A phenylalanine on a β-strand sat at the heart of this site, with a glycine-containing turn and a hydrophobic patch on one side and an arginine-rich stretch of strand on the other. The target was the 2-isopropylmalate synthase LeuA allosteric (dimerisation) domain-containing protein from Gordonia, and the binder was a 125-residue nanobody. Every structure and binding effect described here was predicted by computation, and none was measured.

Target sequence: MHTSNLTPAFFSRTADLPSGLREEAHALSTEELTERSSPAERGIRLHSWATSPADGDRLACRATIVVDNHDHRVEARATGQLGALTAMLYDVGAGVEIHRFHQRREGDEFITILLCGNDYDEWWAVGSGADGDEASRNALIAGANLLPR

Starting nanobody: QVQLQESGGGLVQAGGSLRLSCTTSGFTFGDNFLSWFRQAPGEEREFVGAILWDLGVAEYADSVEGRFTISRDNAKNTFYLQMNSLKTEDTAVYYCARSRSYSHDYDSVENIDVWGQGTQVTVSS

Here is the predicted structure of the unmutated complex.
């Protein structure tokens, strides 16, 4: 009978995985899932984040993104925070596309799971936070760190 | 206040196509999922699909994947459900809905904070 050892630490319940992630998770070992869930390298960091209303339904977002210990002050306007952050990441040479999105609550925190891609590769990235916006920003930064530049 | 209004429902022959619209007013920017649900008589509301407004990334229920497509038009504050290859089983009242920003499970009725009034789709054989 099939036995699965694809239960990483952040997946407290495997039945809550997105269906696409469950299929890929069956192909990956616990070590591989852990690496995808917890990027080992921290070359890209989101140092600060601020938003304010802009014209229409848009947000004006400002951030400092650190790339290889270089600070980049960036701004973007978008209808949401993830759209703004993807634009900022492209501006600093760490561009990421989001292909799939899933979010769930695990106890008192939010978990965002993103299928992130660029011209070279595609990876599942995971982030957590006290609210959904923080979890999603953290997941996208994790994706940027997982993808080759 | 946030309001959702469906349109485009009607009677269509099996195998045909229909496009539903959901016009939003009030606040629509941010990281909300906008969703389509449907309800056949005597049944519970069933998830059809959702789109993350900011990014245009869509997800679908297994029963409609490959046949239905969700899209958006930021300029009109409208999102659409394009229904192709319709079956009699698709007959239902279709509702558009909004979940909270990065809501927990966008496919659960419990996470919906705004509902439209619904539009009837009837697929004849």
């Amino acid at each position: 009978m099939h036995t699965s050892n694809l239960t990483p630490a952040f997946f407290s319940r495997t039945a809550d995985l997105p269906s696409g992630l469950r299929e890929e998770a069956h192909a990956l070992s616990t070590e591989e899932l852990t690496e995808r869930s917890s990027p080992a390298e921290r070359g890209i960091r989101l140092h600060s984040w601020a938003t304010s209303p802009a014209d229409g339904d848009r947000l004006a977002c400002r951030a400092t993104i650190v790339v290889d210990n270089h600070d980049h002050r960036v701004e973007a306007r978008a209808t949401g925070q993830l759209g703004a952050l993807t634009a900022m990441l492209y501006d600093v040479g760490a561009g990421v596309e989001i292909h799939r999105f899933h979010q769930r609550r695990e106890g008192d925190e939010f978990i965002t799971i993103l299928l992130c891609g660029n011209d070279y590769d595609e990876w599942w990235a995971v982030g957590s936070g006290a609210d959904g916006d923080e979890a999603s920003r953290n997941a996208l930064i994790a994706g940027a760190n997982l993808l080759p530049r | 206040q946030v309001q959702l209004q469906e349109s485009g429902g009607g009677l269509v022959q099996a195998g045909g196509s229909l496009r539903l619209s959901c016009t939003t007013s009030g606040f629509t920017f941010g990281d909300n999922f906008l969703s389509w649900f449907r309800q056949a008589p005597g049944e519970e509301r069933e998830f059809v699909g959702a789109i993350l407004w900011d990014l245009g990334v869509a997800e679908y229920a297994d029963s409609v994947e490959g046949r239905f497509t969700i899209s958006r038009d930021n300029a009109k504050n409208t999102f659409y459900l394009q229904m192709n290859s319709l079956k009699t089983e698709d007959t239902a009242v279709y509702y558009c809905a909004r979940s909270r920003s990065y809501s927990h499970d966008y496919d659960s009725v419990e996470n919906i904070d705004v509902w439209g009034q619904g539009t009837q789709v009837t697929v004849s054989s």

Residues are numbered sequentially along each chain, without an antibody numbering scheme. Each candidate was compared with its parent, the best design up to that point.

## Candidate 1: D54H

Asp54, in the binder's CDR2, lay against target Gly80 and hydrogen-bonded to target Thr79 and the backbone of Gly80 and Gly83. Histidine in its place was predicted to destabilize the complex. No reliable pose emerged, but a small carboxylate suits the backbone amides at the start of a helix, and a bulkier ring probably could not reproduce that fit.

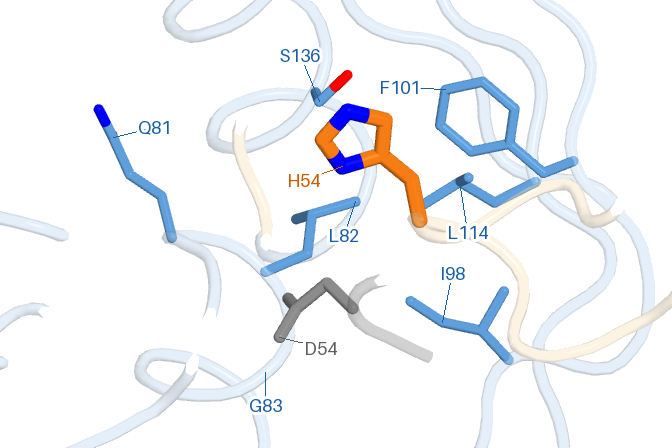
D54H laid onto the parent's pose, with the old side chain gray, the new one orange and target residues, including Gln81, Leu82 and Gly83, blue. In every panel, a dashed line is a polar contact in that particular model; a bond that most other predictions lack is treated as absent in the text.

## Candidate 2: D54G

This mutation removed the side chain that had bonded to the target's turn from Thr79 to Gly83. The candidate scored below the parent and could not be placed with confidence. Since glycine adds no bulk, lost hydrogen bonds offered a likelier shared explanation for these two results than crowding.

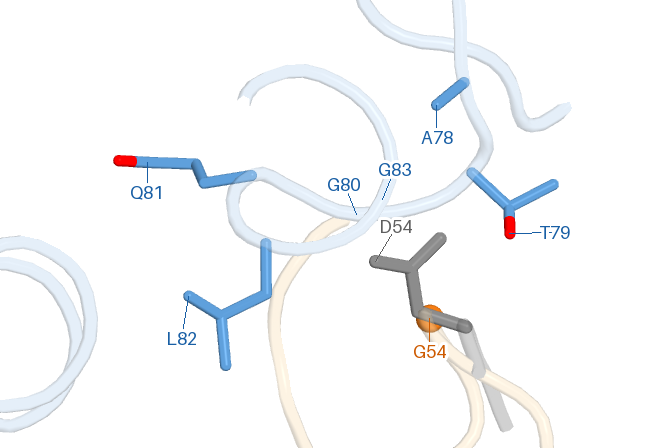
D54G beside the target segment from Ala78 to Gly83.

## Candidate 3: L55G

The next CDR2 residue, Leu55, rested on target Leu82 and Ile98. Reducing it to glycine gave a large predicted loss. The resulting pose was uncertain, but the mutation presumably left this hydrophobic patch uncovered and may also have loosened the loop.

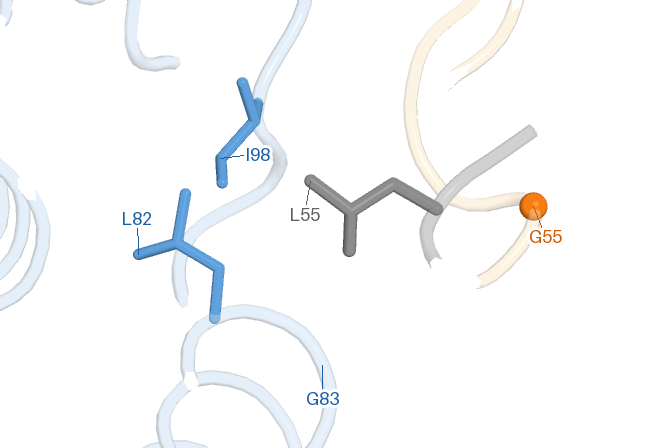
L55G with target Leu82, Gly83 and Ile98.

## Candidate 4: D31T

In CDR1, Asp31 touched target Gly80 and hydrogen-bonded to the backbone of Gln81, close to the like charge of target Asp133. Threonine was predicted to be neutral and was not kept. Thr31 exchanged those contacts for a hydrogen bond to Asp133, while binder Phe29 reached target Pro53 and binder Val57 left target Ile98. Relief of the repulsion may have only offset what was given up.

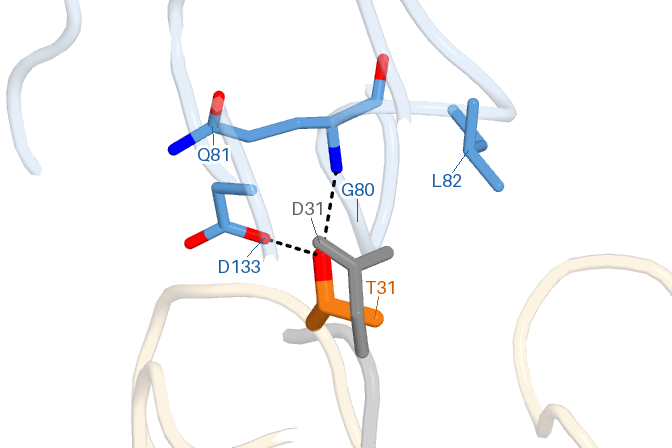
D31T with target Gly80, Gln81, Leu82 and Asp133.

## Candidate 5: D54T+S103L

Threonine replaced the binder's Asp54 at the target's turn, and leucine replaced CDR3 Ser103, which had only grazed target Gln103. The pair was predicted to bind worse, and no dependable pose was available. Neither mutation was isolated, although the result agreed with the earlier losses on replacing Asp54.

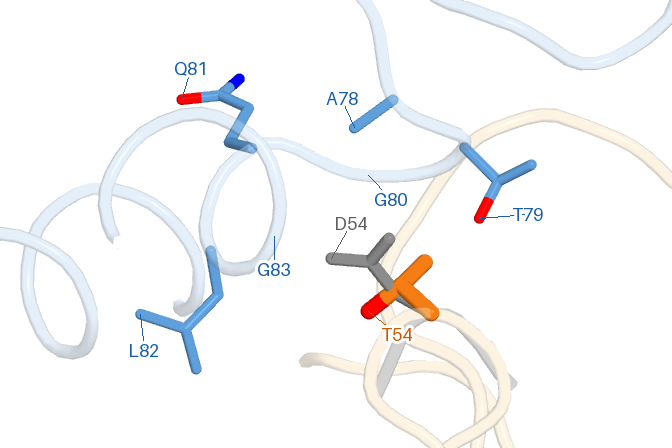
D54T beside target residues Ala78 through Gly83.

## Candidate 6: E59L

Glu59 of CDR2 lay along target Arg100 and formed a salt bridge with it. Leucine here was predicted to be deleterious, so the starting design remained the parent. The new contacts could not be assigned, but a side chain with neither charge nor hydrogen-bonding ability was probably a poor partner for this polar part of the strand.

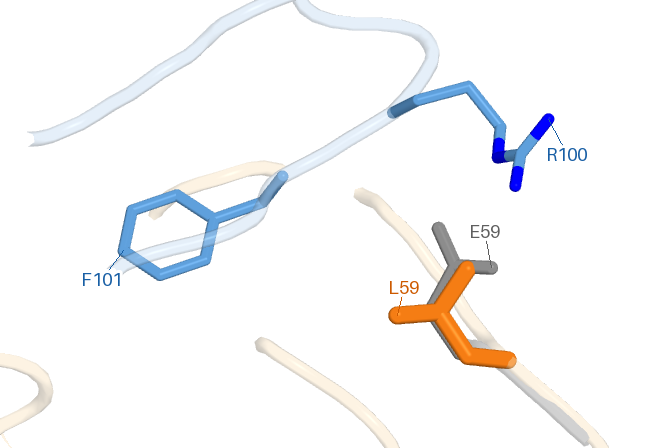
E59L laid onto the parent's pose, next to target Arg100 and Phe101.

## Candidate 7: L55I+Y102D

Binder Leu55 had covered target Leu82 and Ile98, while Tyr102 in CDR3 had leaned on target Leu82, Phe101, Gly132 and Asp133. Changing both produced a large predicted gain, and this candidate became the parent.

Ile55 kept the same hydrophobic partners, Asp102 made no lasting target contact, and binder Asp31 lost its bond to the backbone of target Gln81. These contacts did not explain the gain. The tyrosine may have hindered the seating of CDR3, but this candidate alone could not separate the mutations.

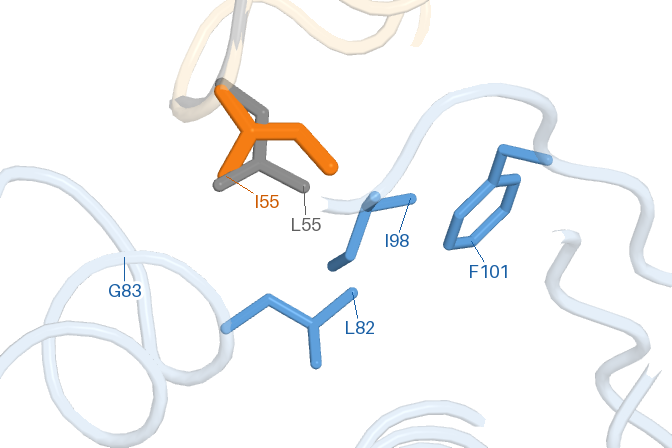
L55I with target Leu82, Gly83, Ile98 and Phe101.

## Candidate 8: L52F

Leu52 in CDR2 sat against target Phe101. With phenylalanine there, the candidate scored below the parent. Phe52 still met Phe101, but contacts shifted elsewhere. Among the changes, binder Glu59 regained a salt bridge to target Arg100 while losing a hydrogen bond to target His102, and binder Thr28 lost one to target Asp57. The larger ring may have nudged the interface into a less favorable fit.

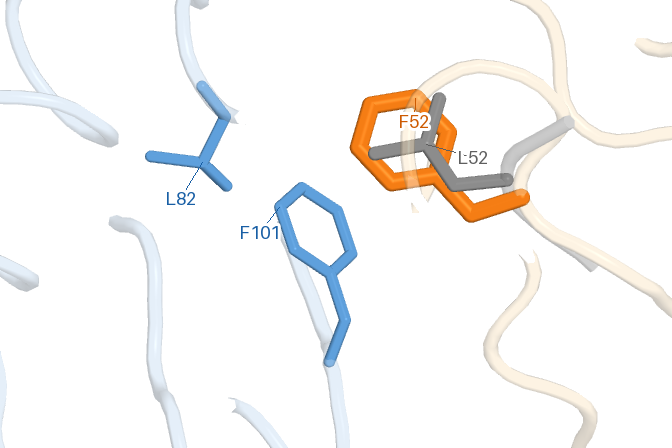
L52F with target Leu82 and Phe101.

## Candidate 9: F33I

Phe33, in CDR1, also contacted target Phe101. Isoleucine was predicted to stabilize the complex and was carried forward.

Ile33 touched both Phe101 and Gln103 of the target. Binder Gly30 gained a backbone hydrogen bond with target Thr79, binder Asp54 bonded to the backbone of target Leu82, and binder Glu59 settled against Phe101, though the bond from binder Thr28 to target Asp57 disappeared. A smaller side chain plausibly let the neighboring loops sit closer.

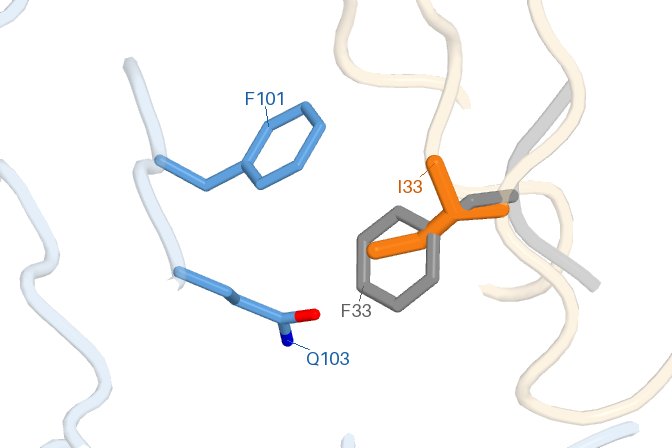
F33I with target Phe101 and Gln103.

## Candidate 10: I33Q+E59V

In the new parent, Ile33 touched target Phe101 and Gln103, and Glu59 lay against target Arg100 and Phe101, hydrogen-bonding to the latter's backbone. The double mutant was predicted to bind far worse. The nanobody adopted a different pose, with Gln33 making no consistent contact and Val59 resting on target His99. Losing both hydrophobic and polar contacts at Phe101 probably unseated it, though each mutation's share was unknown.

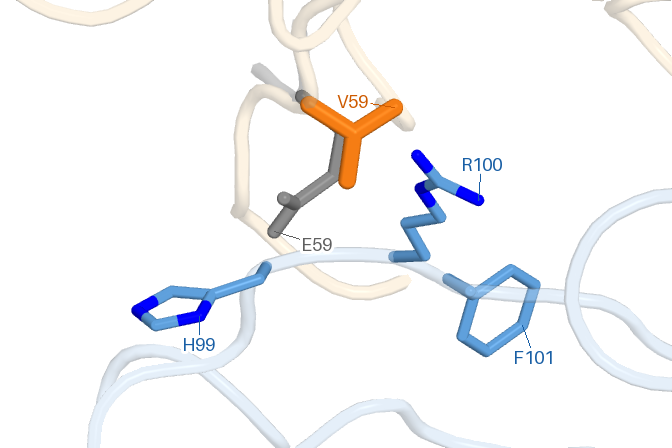
E59V, with the old binder laid onto the new pose, near target His99, Arg100 and Phe101.

## Candidate 11: D54S+D105Y

Binder Asp54 now bonded to target Thr79 and the backbone of Gly80, Leu82 and Gly83. Asp105, in CDR3, lay against target Arg104 and bonded to the backbone of Arg105. Replacing both was predicted to be strongly deleterious.

Ser54 merely brushed Thr79 and Gly80. Tyr105 stayed on Arg104 and made a backbone hydrogen bond with target Gln103, while binder Tyr106 changed partners and framework Asp62 lost its salt bridge to target Arg22. Loss of the Asp54 network was a plausible cause, but Tyr105 could also have contributed.

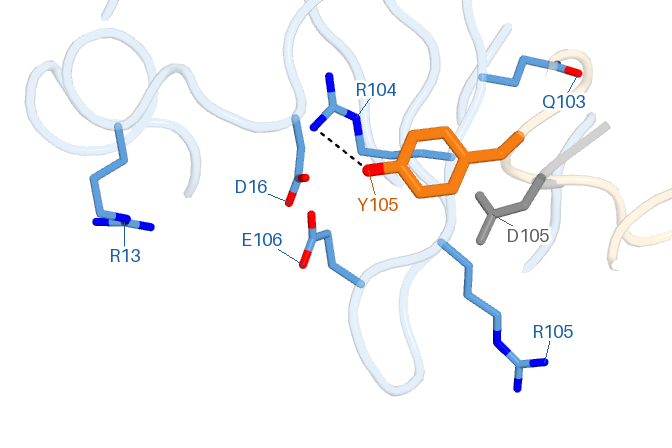
D105Y with target Arg13, Asp16 and Gln103 through Glu106.

## Candidate 12: I51Y+D105N

Ile51 of CDR2 had only marginal contact with target Phe101, whereas binder Asp105 engaged target Arg104 and Arg105. This pair gave a predicted loss. Tyr51 found no stable partner, Asn105 only skimmed target Gln103, and the contacts lost elsewhere included a salt bridge from framework Glu65 to target Arg100. Either extra bulk at the base of CDR2 or the missing charge beside the arginines could have been responsible.

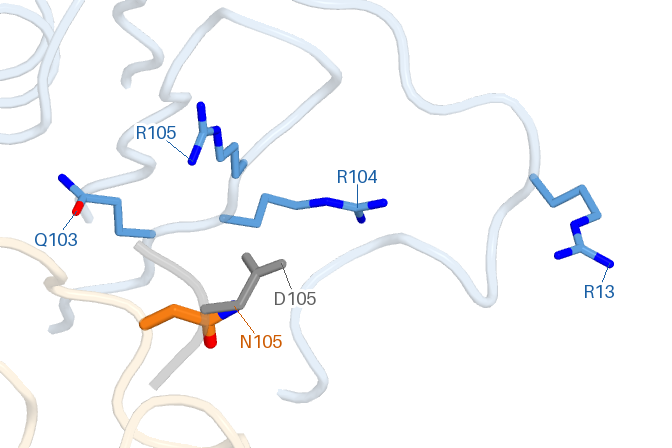
D105N with target Arg13, Gln103, Arg104 and Arg105.

## Candidate 13: I51V

Binder Ile51, at the fringe of target Phe101, was shortened to valine. The candidate scored level with the parent, which was retained. Val51 made the same glancing contact, suggesting that the missing methyl group mattered little.

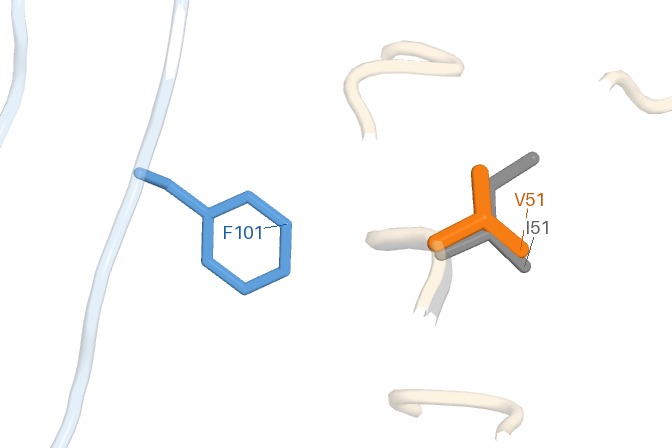
I51V near target Phe101.

## Candidate 14: S99L

Ser99, near the start of CDR3, had no persistent contact with the target. Leucine was predicted to be beneficial, and the candidate became the parent.

Leu99 did not engage the target either. Binder His104 gained a hydrogen bond from its backbone to target Gln103, while bonds from binder Gly30 to target Thr79 and from binder Asp102 to target Arg105 were lost. The contacts gave no clear explanation, though leucine may have supported the shape of CDR3 from within the nanobody.

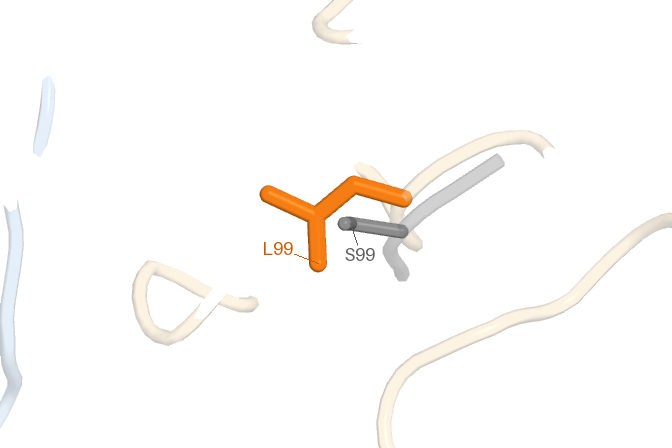
S99L, with no target residue near enough to be drawn.

## Candidate 15: I55L

This mutation restored leucine at binder position 55, where isoleucine covered target Leu82 and Ile98. Predicted binding was essentially unchanged, and Ile55 stayed. Leu55 had the same partners, while binder Asp54 added packing against target Thr79 and binder His104 lost it with target Ile111. The isomers thus seemed interchangeable, pointing to Y102D as the source of the gain in candidate 7, although the background had since changed.

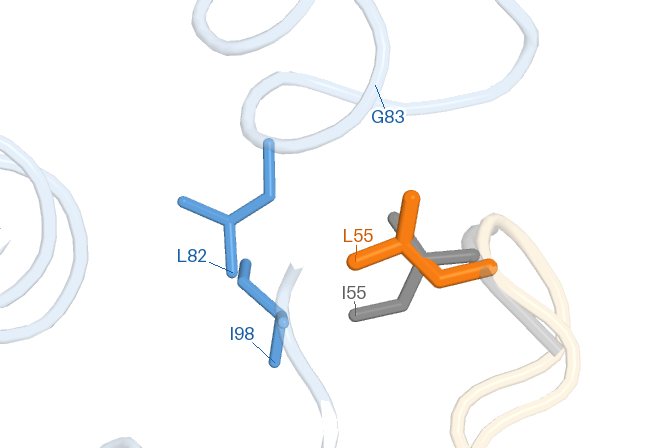
I55L with target Leu82, Gly83 and Ile98.

## Candidate 16: D102Q

Binder Asp102 lightly touched target Arg105 and Phe110. Glutamine was predicted to be neutral and was not adopted. Gln102 grazed the same residues and target Asp131 to Asp133. Binder Asp105 and Asp107 gained salt bridges to target Arg104, and binder His104 lost its packing with target Ile111. Since the charge at position 102 appeared dispensable, the earlier benefit probably came from removing tyrosine.

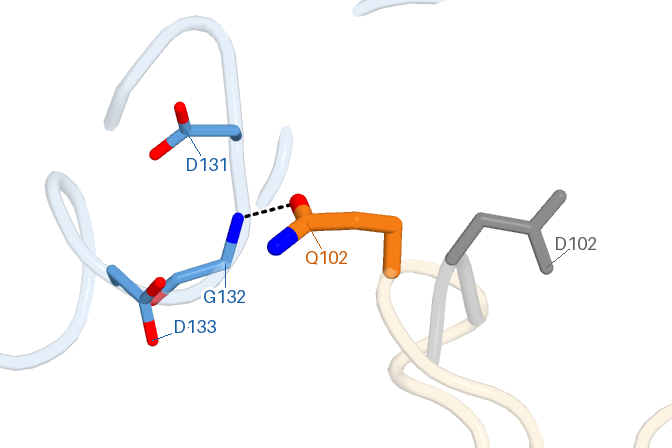
D102Q with target Asp131, Gly132 and Asp133.

## What the predictions favored

The best design was candidate 14, carrying F33I+L55I+S99L+Y102D. It was predicted to bind far better than the start, and its interface was modelled with confidence.

Final nanobody: QVQLQESGGGLVQAGGSLRLSCTTSGFTFGDNILSWFRQAPGEEREFVGAILWDIGVAEYADSVEGRFTISRDNAKNTFYLQMNSLKTEDTAVYYCARLRSDSHDYDSVENIDVWGQGTQVTVSS

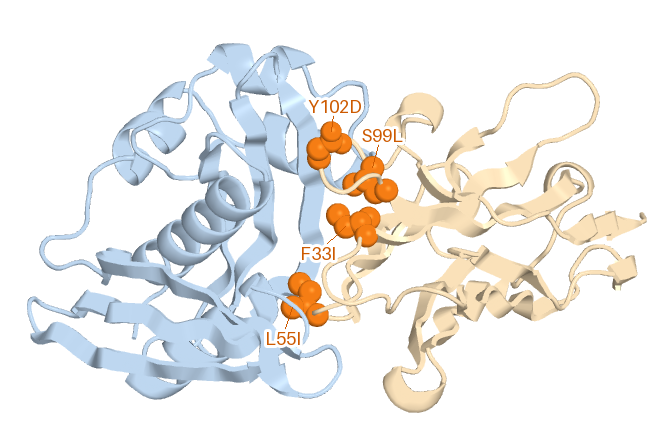
The final complex, with the target pale blue, the binder pale orange and side chains that differ from the start as orange spheres.

The predictions favored an interface anchored by CDR2: aspartate at 54 for the target's Thr79 to Gly83 turn, leucine or isoleucine at 55 for target Leu82 and Ile98, and glutamate at 59 for target Arg100 and the backbone of Phe101. Around Phe101 itself, the binder's aliphatic Ile33 and Leu52 were preferred to phenylalanine.

In CDR3, they favored leucine at 99 and a polar, nonaromatic residue at 102. Binder His104, Asp105 and Tyr106 lined the target strand from Phe101 to Arg105, and framework Asp62 and Glu65 paired with target Arg22 and Arg100, although none of these was mutated alone. The changes to avoid were replacing binder Asp54 or Glu59, stripping the side chain from position 55, and crowding target Phe101 with aromatic rings from positions 33, 52 or 102.